A binder at this site must cover exposed hydrophobic side chains, spread over several strands and an adjoining loop, while accommodating the lysines and polar backbone groups that lie among them. The surface belongs to a secretion system C-terminal sorting domain-containing protein from Ignavibacteria.

Target sequence: MYIDDLQLSMDIVSDVTEDYHPINFQLDQNYPNPFNPGTKIKFTVGTDQFVSIKVYDILGNEVASLVNEEKPAGVYELEFDGSMLSSGVYFYKLIAGNFTQTKKMQLIK

Starting minibinder, 68 residues: DPRVAFMSPRLRRAMLRFIERRFRRIVRANGYEPSELSPSEERSAKATLRAYFIRVIRAAQGLPPDPQ

Predicted structure:
Amino acid sequence: MYIDDLQLSMDIVSDVTEDYHPINFQLDQNYPNPFNPGTKIKFTVGTDQFVSIKVYDILGNEVASLVNEEKPAGVYELEFDGSMLSSGVYFYKLIAGNFTQTKKMQLIK
Amino acid sequence: DPRVAFMSPRLRRAMLRFIERRFRRIVRANGYEPSELSPSEERSAKATLRAYFIRVIRAAQGLPPDPQ
């Protein structure tokens, strides 16, 4: 009986495939952060969904709209250019159906 | 700072209290606690708020938004 061997094999498969585990919605921390004037924002769309990513300044003004469209499920990366913005703290917010997540980023020029 | 030369010490202290209160409120509205911001982030955010409050107070006093 090799139940322990089967379980160990499944544990190894699980560990190896950890990066391939279920695709959910996710908003990643931008990199670099702080940034000047460019940064990259990665996000994951778990199911085909209308996706909104908008950037706000500390006063609550929308200063950019990075995504505002239907997106198939997948992993995405976009570049954000802050060259027309002042140094400061900014918030970027992903909304996709019931999923919402906000991250902060700092522009230092 | 010529932008705040018109302000009494009492008004300057009041503005600082409003900046602190607004900073904490905005940070929380965006899902963070104020303690989660670095000193650099806090200074940067408050500098933006300070510039905004100065313009608002100057307008309330009938002054141009910039002394230039």
């Amino acid at each position: 009986m090799y139940i322990d061997d089967l379980q160990l094999s499944m544990d190894i498969v699980s560990d190896v495939t950890e990066d391939y585990h279920p695709i959910n919605f996710q908003l990643d921390q931008n990199y670099p952060n702080p940034f000047n004037p460019g940064t990259k924002i990665k996000f994951t769309v778990g199911t085909d969904q209308f996706v909104s990513i908008k950037v706000y300044d500390i006063l609550g003004n929308e200063v950019a709209s990075l995504v505002n469209e239907e997106k198939p499920a997948g992993v995405y990366e976009l570049e954000f250019d802050g060259s027309m913005l002042s140094s400061g703290v900014y918030f970027y917010k992903l909304i996709a159906g019931n999923f919402t997540q906000t991250k902060k980023m700092q522009l230092i020029k | 700072d010529p932008r705040v030369a018109f302000m009494s010490p009492r008004l300057r202290r009041a503005m600082l209290r409003f900046i602190e209160r607004r900073f904490r409120r905005i940070v929380r509205a965006n899902g963070y606690e104020p303690s989660e911001l670095s000193p650099s982030e806090e200074r940067s955010a408050k500098a933006t708020l300070r510039a905004y409050f100065i313009r608002v107070i100057r307008a309330a006093q009938g002054l141009p938004p910039d002394p230039q």

All structures and outcomes here were computed, by predicting each complex and scoring its interface, rather than measured. The binder met the target with helix 1, helix 2 and the loop between them. Each mutant was compared with the parent sequence, meaning the best design up to that point, and all mutations were in the binder.

## Mutant 1: N30L+L49I

N30 in helix 1 lay against target F91, and L49 in helix 2 grazed target L59. The double mutant ranked far lower. Both replacements kept those contacts, while S40 lost its backbone hydrogen bond to target Q106 and Y32 gained one to the target T102 backbone. These small shifts did not explain so large a drop.

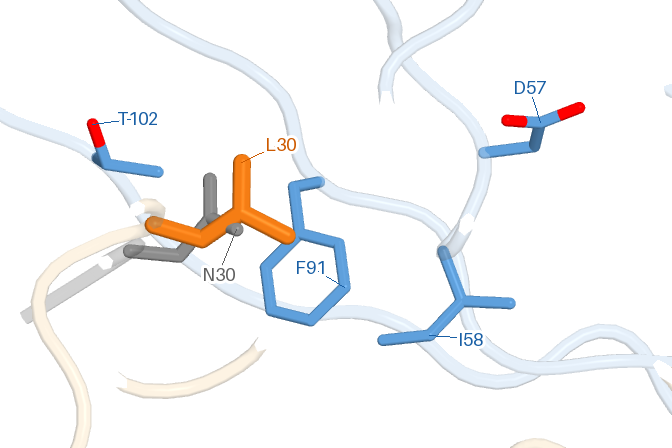
N30L is shown near target D57, I58, F91 and T102, with the old side chain gray, the new one orange and target residues blue. The close-ups each come from a single predicted structure, whose polar contacts are dashed; the text goes by what most predictions agree on, which may be fewer bonds.

## Mutant 2: E41D

E41 in helix 2 contacted target V89, K104 and Q106, forming a salt bridge with the lysine. The calculation strongly disfavored E41D, and the binder could not be placed reliably. Aspartate keeps the charge but is one methylene shorter, so reach probably mattered.

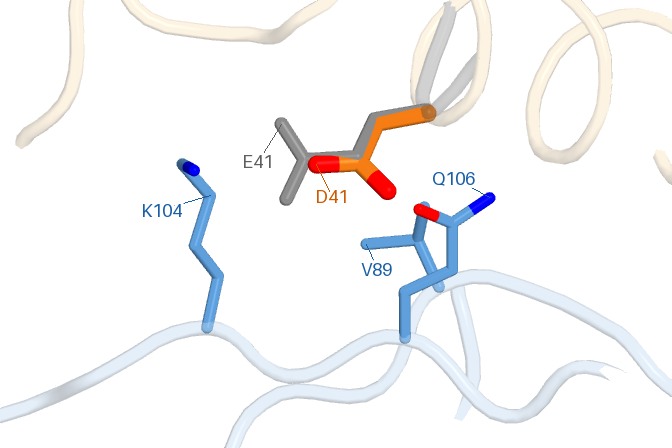
E41D is overlaid on the parent's pose beside target V89, K104 and Q106.

## Mutant 3: E41I

E41I exchanged the same glutamate, the partner of target K104, for a branched hydrocarbon. It was predicted to be highly deleterious, and the binding mode was again uncertain. Together with E41D, this suggested a need for both length and charge.

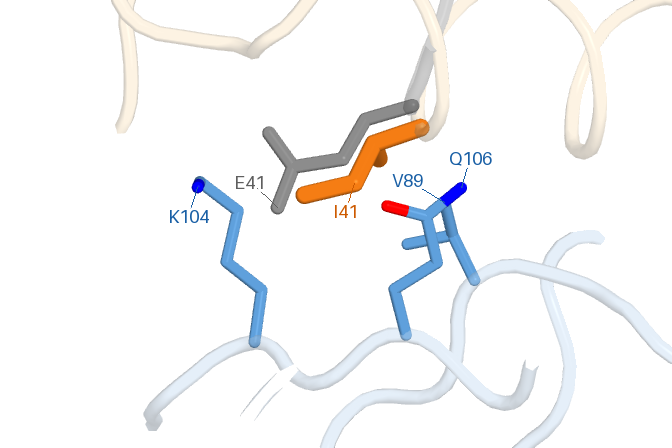
E41I is overlaid on the parent's pose beside target V89, K104 and Q106.

## Mutant 4: N30L+Y32W

N30 touched target F91, as did loop residue Y32, which also lay along target K103 and K104 and hydrogen-bonded to the K104 backbone. This pair was far inferior by the score and gave no dependable complex. The indole may have been too bulky, but N30L, shared with mutant 1, could also have been responsible.

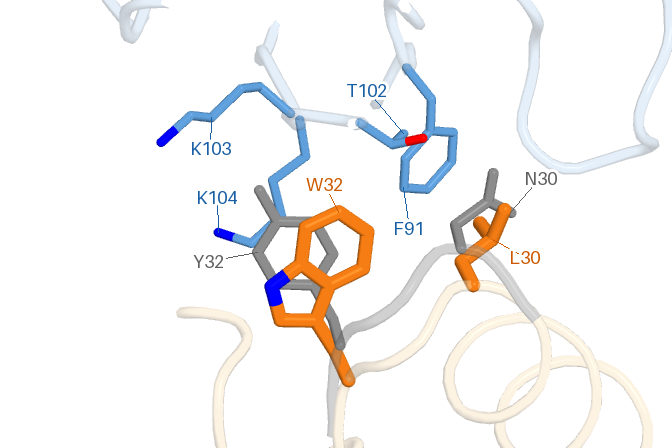
N30L+Y32W is shown with target F91, T102, K103 and K104.

## Mutant 5: N30H+L37Q

Here the mutations fell on N30, beside target F91, and on loop residue L37, which rested against target K104. The mutant ranked much lower. With its placement uncertain, no contacts were available to show which change did the harm.

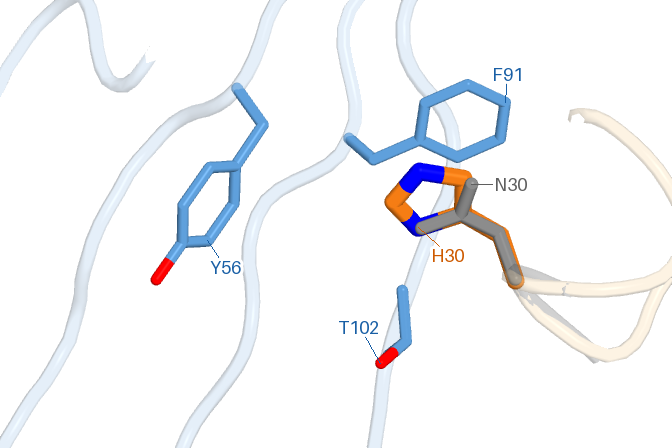
N30H is shown with target Y56, F91 and T102.

## Mutant 6: L37E

L37E put an acid where leucine had leaned on target K104. The predicted effect was strongly deleterious. E37 made a salt bridge with K104, but the backbone of binder E36 lost its hydrogen bond to that lysine. With E41 already paired there, another carboxylate may not have repaid the cost of shedding water.

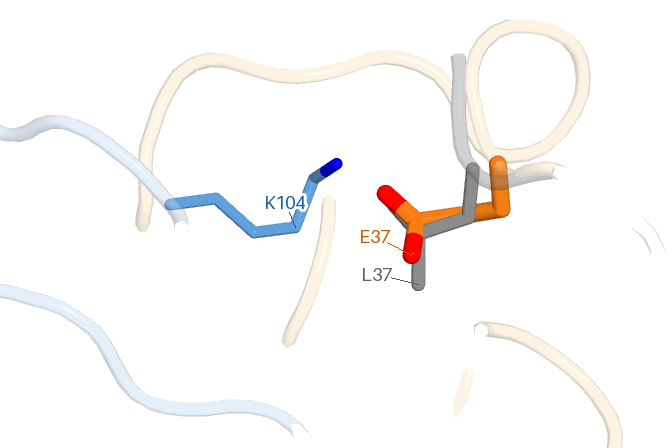
L37E is shown beside target K104.

## Mutant 7: I26T

I26 in helix 1 made a hydrophobic contact with target I58. I26T ranked far higher and became the parent sequence. Threonine kept the contact and added a hydrogen bond to the I58 backbone. Binder R22 and S44 also gained hydrogen bonds, to the target backbone at L59 and G88 respectively, although E36 lost its bond. A small hydroxyl-bearing residue probably suited this loop by satisfying its backbone while still touching its side chain.

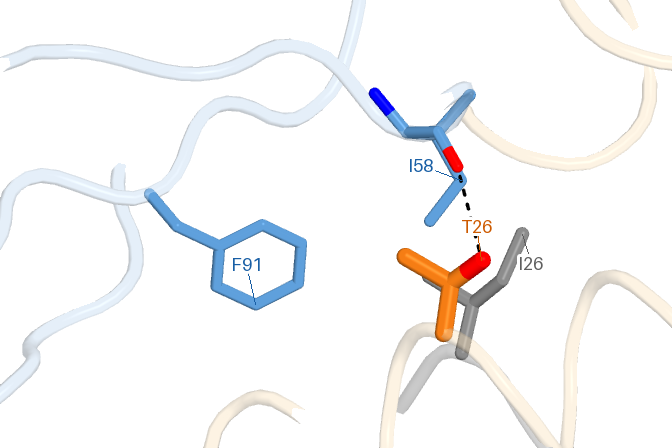
I26T is shown with target I58 and F91.

## Mutant 8: R22N+L37D

R22 in helix 1 hydrogen-bonded to the target L59 backbone, and L37 adjoined target K104. The calculation heavily disfavored this combination and found no reliable arrangement of the chains. The L37E result made the new acid the likelier cause, though it was not tested alone.

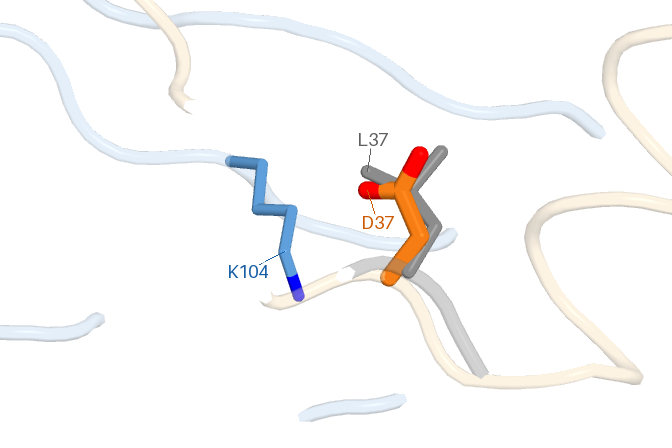
L37D is overlaid on the parent's pose beside target K104.

## Mutant 9: L37P+Y52H

L37 contacted target K104, while Y52 in helix 2 covered target L59. By the score, the mutant was greatly inferior, and its pose was unresolved. Proline could have distorted the loop, or histidine could have covered L59 less well.

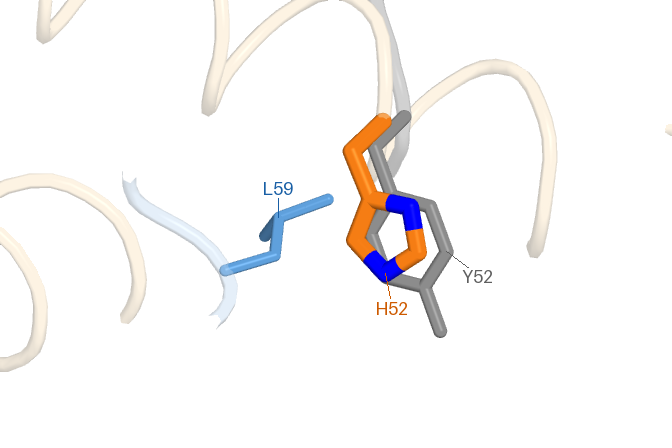
Y52H is shown beside target L59.

## Mutant 10: Y32F

Y32F removed the hydroxyl from the ring lying against target F91, K103 and K104. It was predicted to be neutral and was not carried forward. F32 kept those contacts and added target T102, but lost the hydrogen bond to the K104 backbone, while E36 regained its bond to that lysine. The ring appeared to matter more than its hydroxyl.

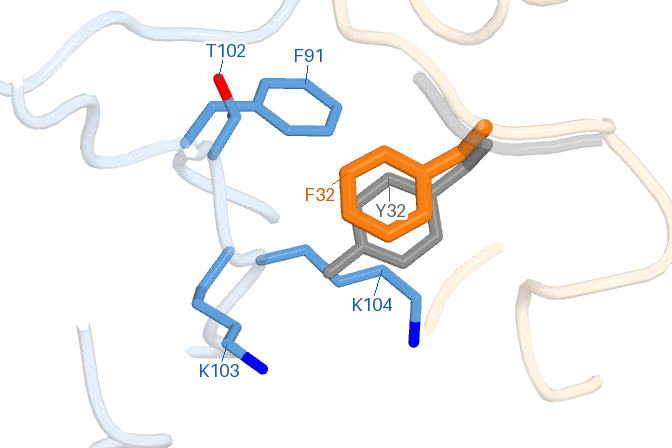
Y32F is shown with target F91, T102, K103 and K104.

## Mutant 11: T26Y

T26 touched target I58 and hydrogen-bonded to its backbone. With tyrosine there, the design ranked lower. Y26 reached target I58 and L59 without that hydrogen bond, and R22 and S44 lost theirs too. The large ring presumably could not position its hydroxyl as threonine did.

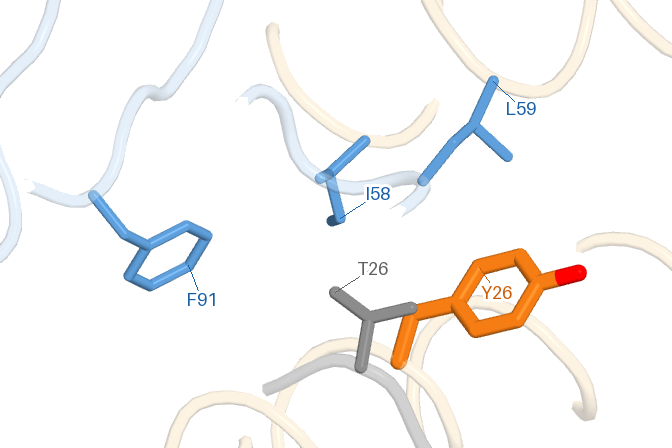
T26Y is shown with target I58, L59 and F91.

## Mutant 12: Y32F+Y52W

Y32 sat against target F91, K103 and K104, and Y52 against target L59. Replacing both left the rank about the same, so the parent sequence stayed. F32 behaved as before, and W52 still contacted only L59, suggesting that the larger ring found little more to cover.

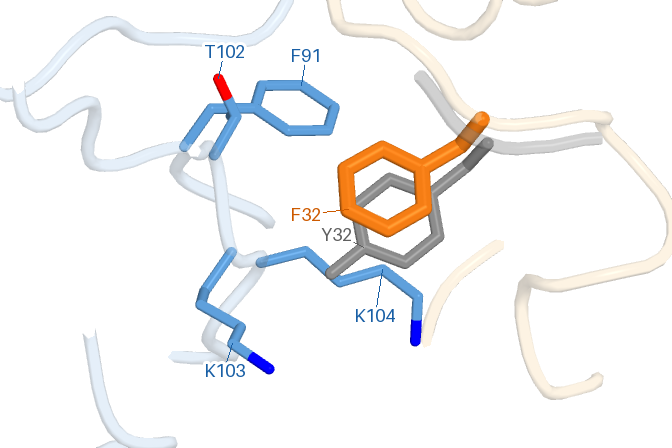
Y32F is shown with target F91, T102, K103 and K104.

## Mutant 13: L37V+A45L

L37 lay on target K104, and A45 in helix 2 faced target I58 and V89. This mutant was disfavored by the calculation. V37 only brushed K104, while L45 extended to target F91. Binder Y32 lost its F91 contact, and R22 and T26 lost their hydrogen bonds. Leucine may have crowded the interface, although the shorter valine could have contributed.

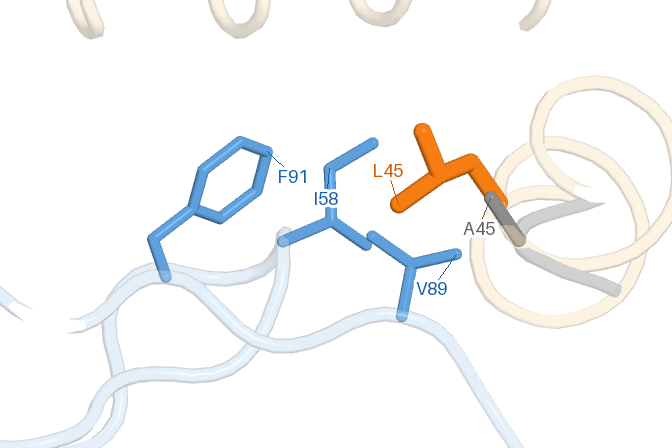
A45L is shown with target I58, V89 and F91.

## Mutant 14: R22V

R22V replaced the arginine that hydrogen-bonded to the target L59 backbone. The calculation showed no clear preference, and the parent sequence was retained. V22 lost the bond and only skimmed target I58, so that bond probably contributed little.

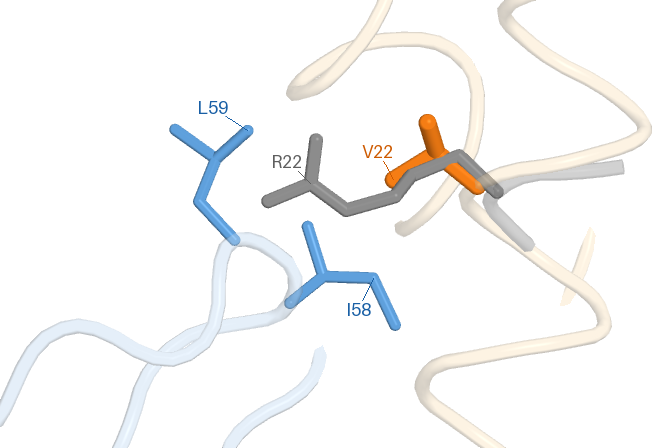
R22V is shown with target I58 and L59.

## Mutant 15: L37F+S44M

L37 touched target K104, and S44 in helix 2 hydrogen-bonded to the target G88 backbone. The pair was predicted to be neutral and was not kept. F37 contacted target V89, F91 and K104, while M44 traded the hydrogen bond for contacts with target S87, G88, Q106 and I108. The wider coverage may merely have offset the lost bond.

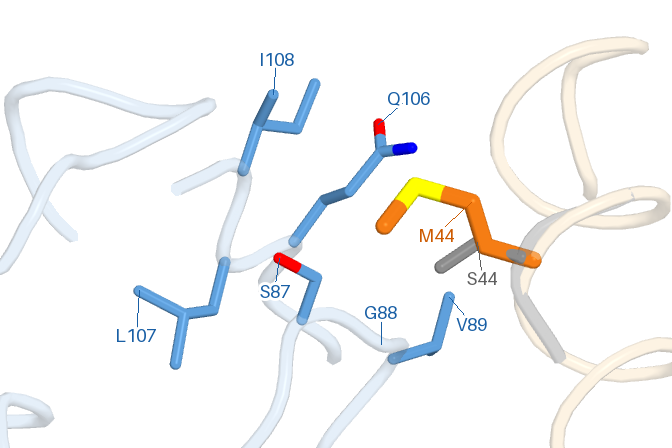
S44M is shown with target S87, G88, V89, Q106, L107 and I108.

## Mutant 16: N30F+R50K

In the parent sequence, N30 touched target F91 and T102, whereas R50 in helix 2 had no consistent target contact. The mutant was superior by the score and became the parent sequence. F30 kept both contacts and added target Y56, while K50 still made no stable contact. Aromatic packing was the likelier source of the gain, but neither mutation was tested alone.

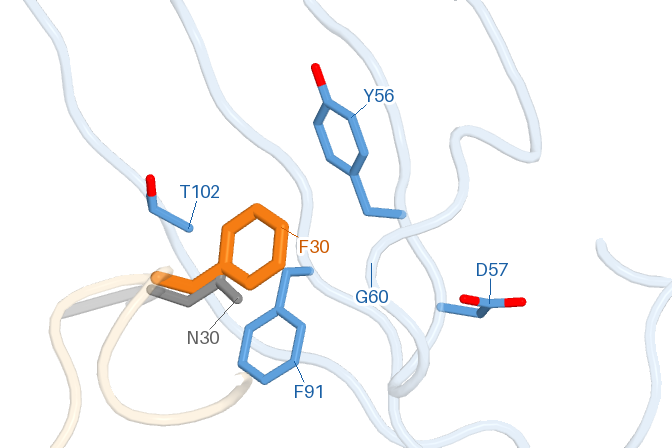
N30F is shown with target Y56, D57, G60, F91 and T102.

## Mutant 17: T26I

With F30 and K50 in place, T26I restored isoleucine where threonine had hydrogen-bonded to the target I58 backbone. The reversion ranked lower. I26 still touched I58, but its hydrogen bond was gone, as were the S44 bond to target G88 and the L49 contact with target L59. This supported a role for the threonine hydroxyl in a second background.

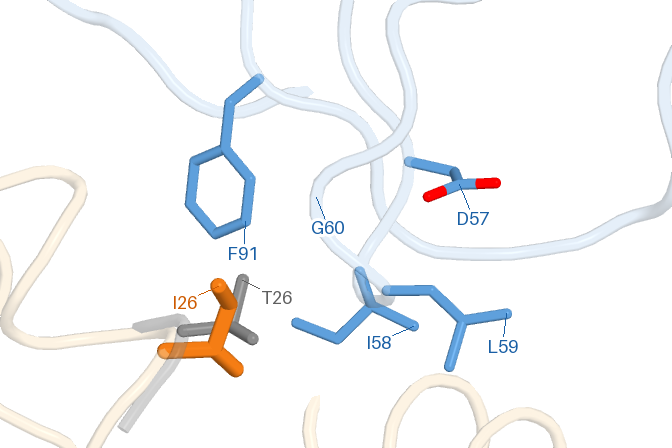
T26I is shown with target D57, I58, L59, G60 and F91.

## The final design and what the predictions favored

The best design was mutant 16, carrying I26T+N30F+R50K. It ranked far higher than the start, and its interface was predicted with confidence.

Final sequence: DPRVAFMSPRLRRAMLRFIERRFRRTVRAFGYEPSELSPSEERSAKATLKAYFIRVIRAAQGLPPDPQ

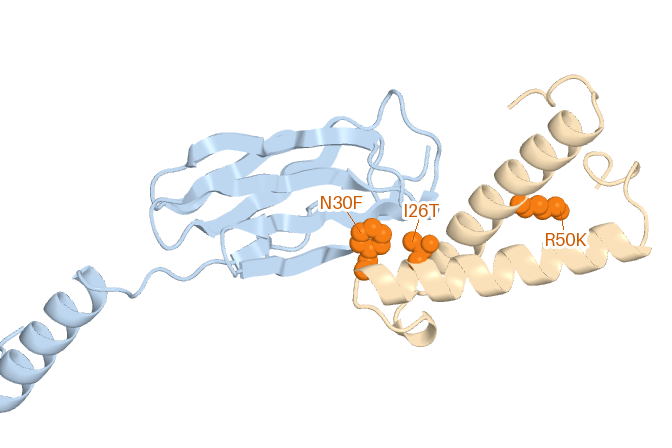
The final complex is shown with the target pale blue, the binder pale orange and the side chains that differ from the start as orange spheres.

The predictions favored two well-placed polar residues on the binder: threonine at 26, bonded to the target I58 backbone, and glutamate at 41, long enough to pair with target K104. Around target F91 they favored aromatic rings, with tyrosine or phenylalanine at 32 and, on the evidence of a double mutant, phenylalanine at 30. Position 37 appeared to need a sizeable hydrophobic residue, despite the neighboring lysine. In helix 2, S40 and S44 supplied hydrogen bonds, while A45, T48, L49 and Y52 covered target I58 and L59. Positions 22, 44 and 52 tolerated some substitutions without gain.

The predictions argued against shortening or neutralizing E41, putting an acid at 37, or placing isoleucine or tyrosine at 26. Double mutants also cast doubt, less firmly, on leucine at 30 or 45 and tryptophan at 32. An added salt bridge or a broader contact surface was not in itself enough to raise a design's rank.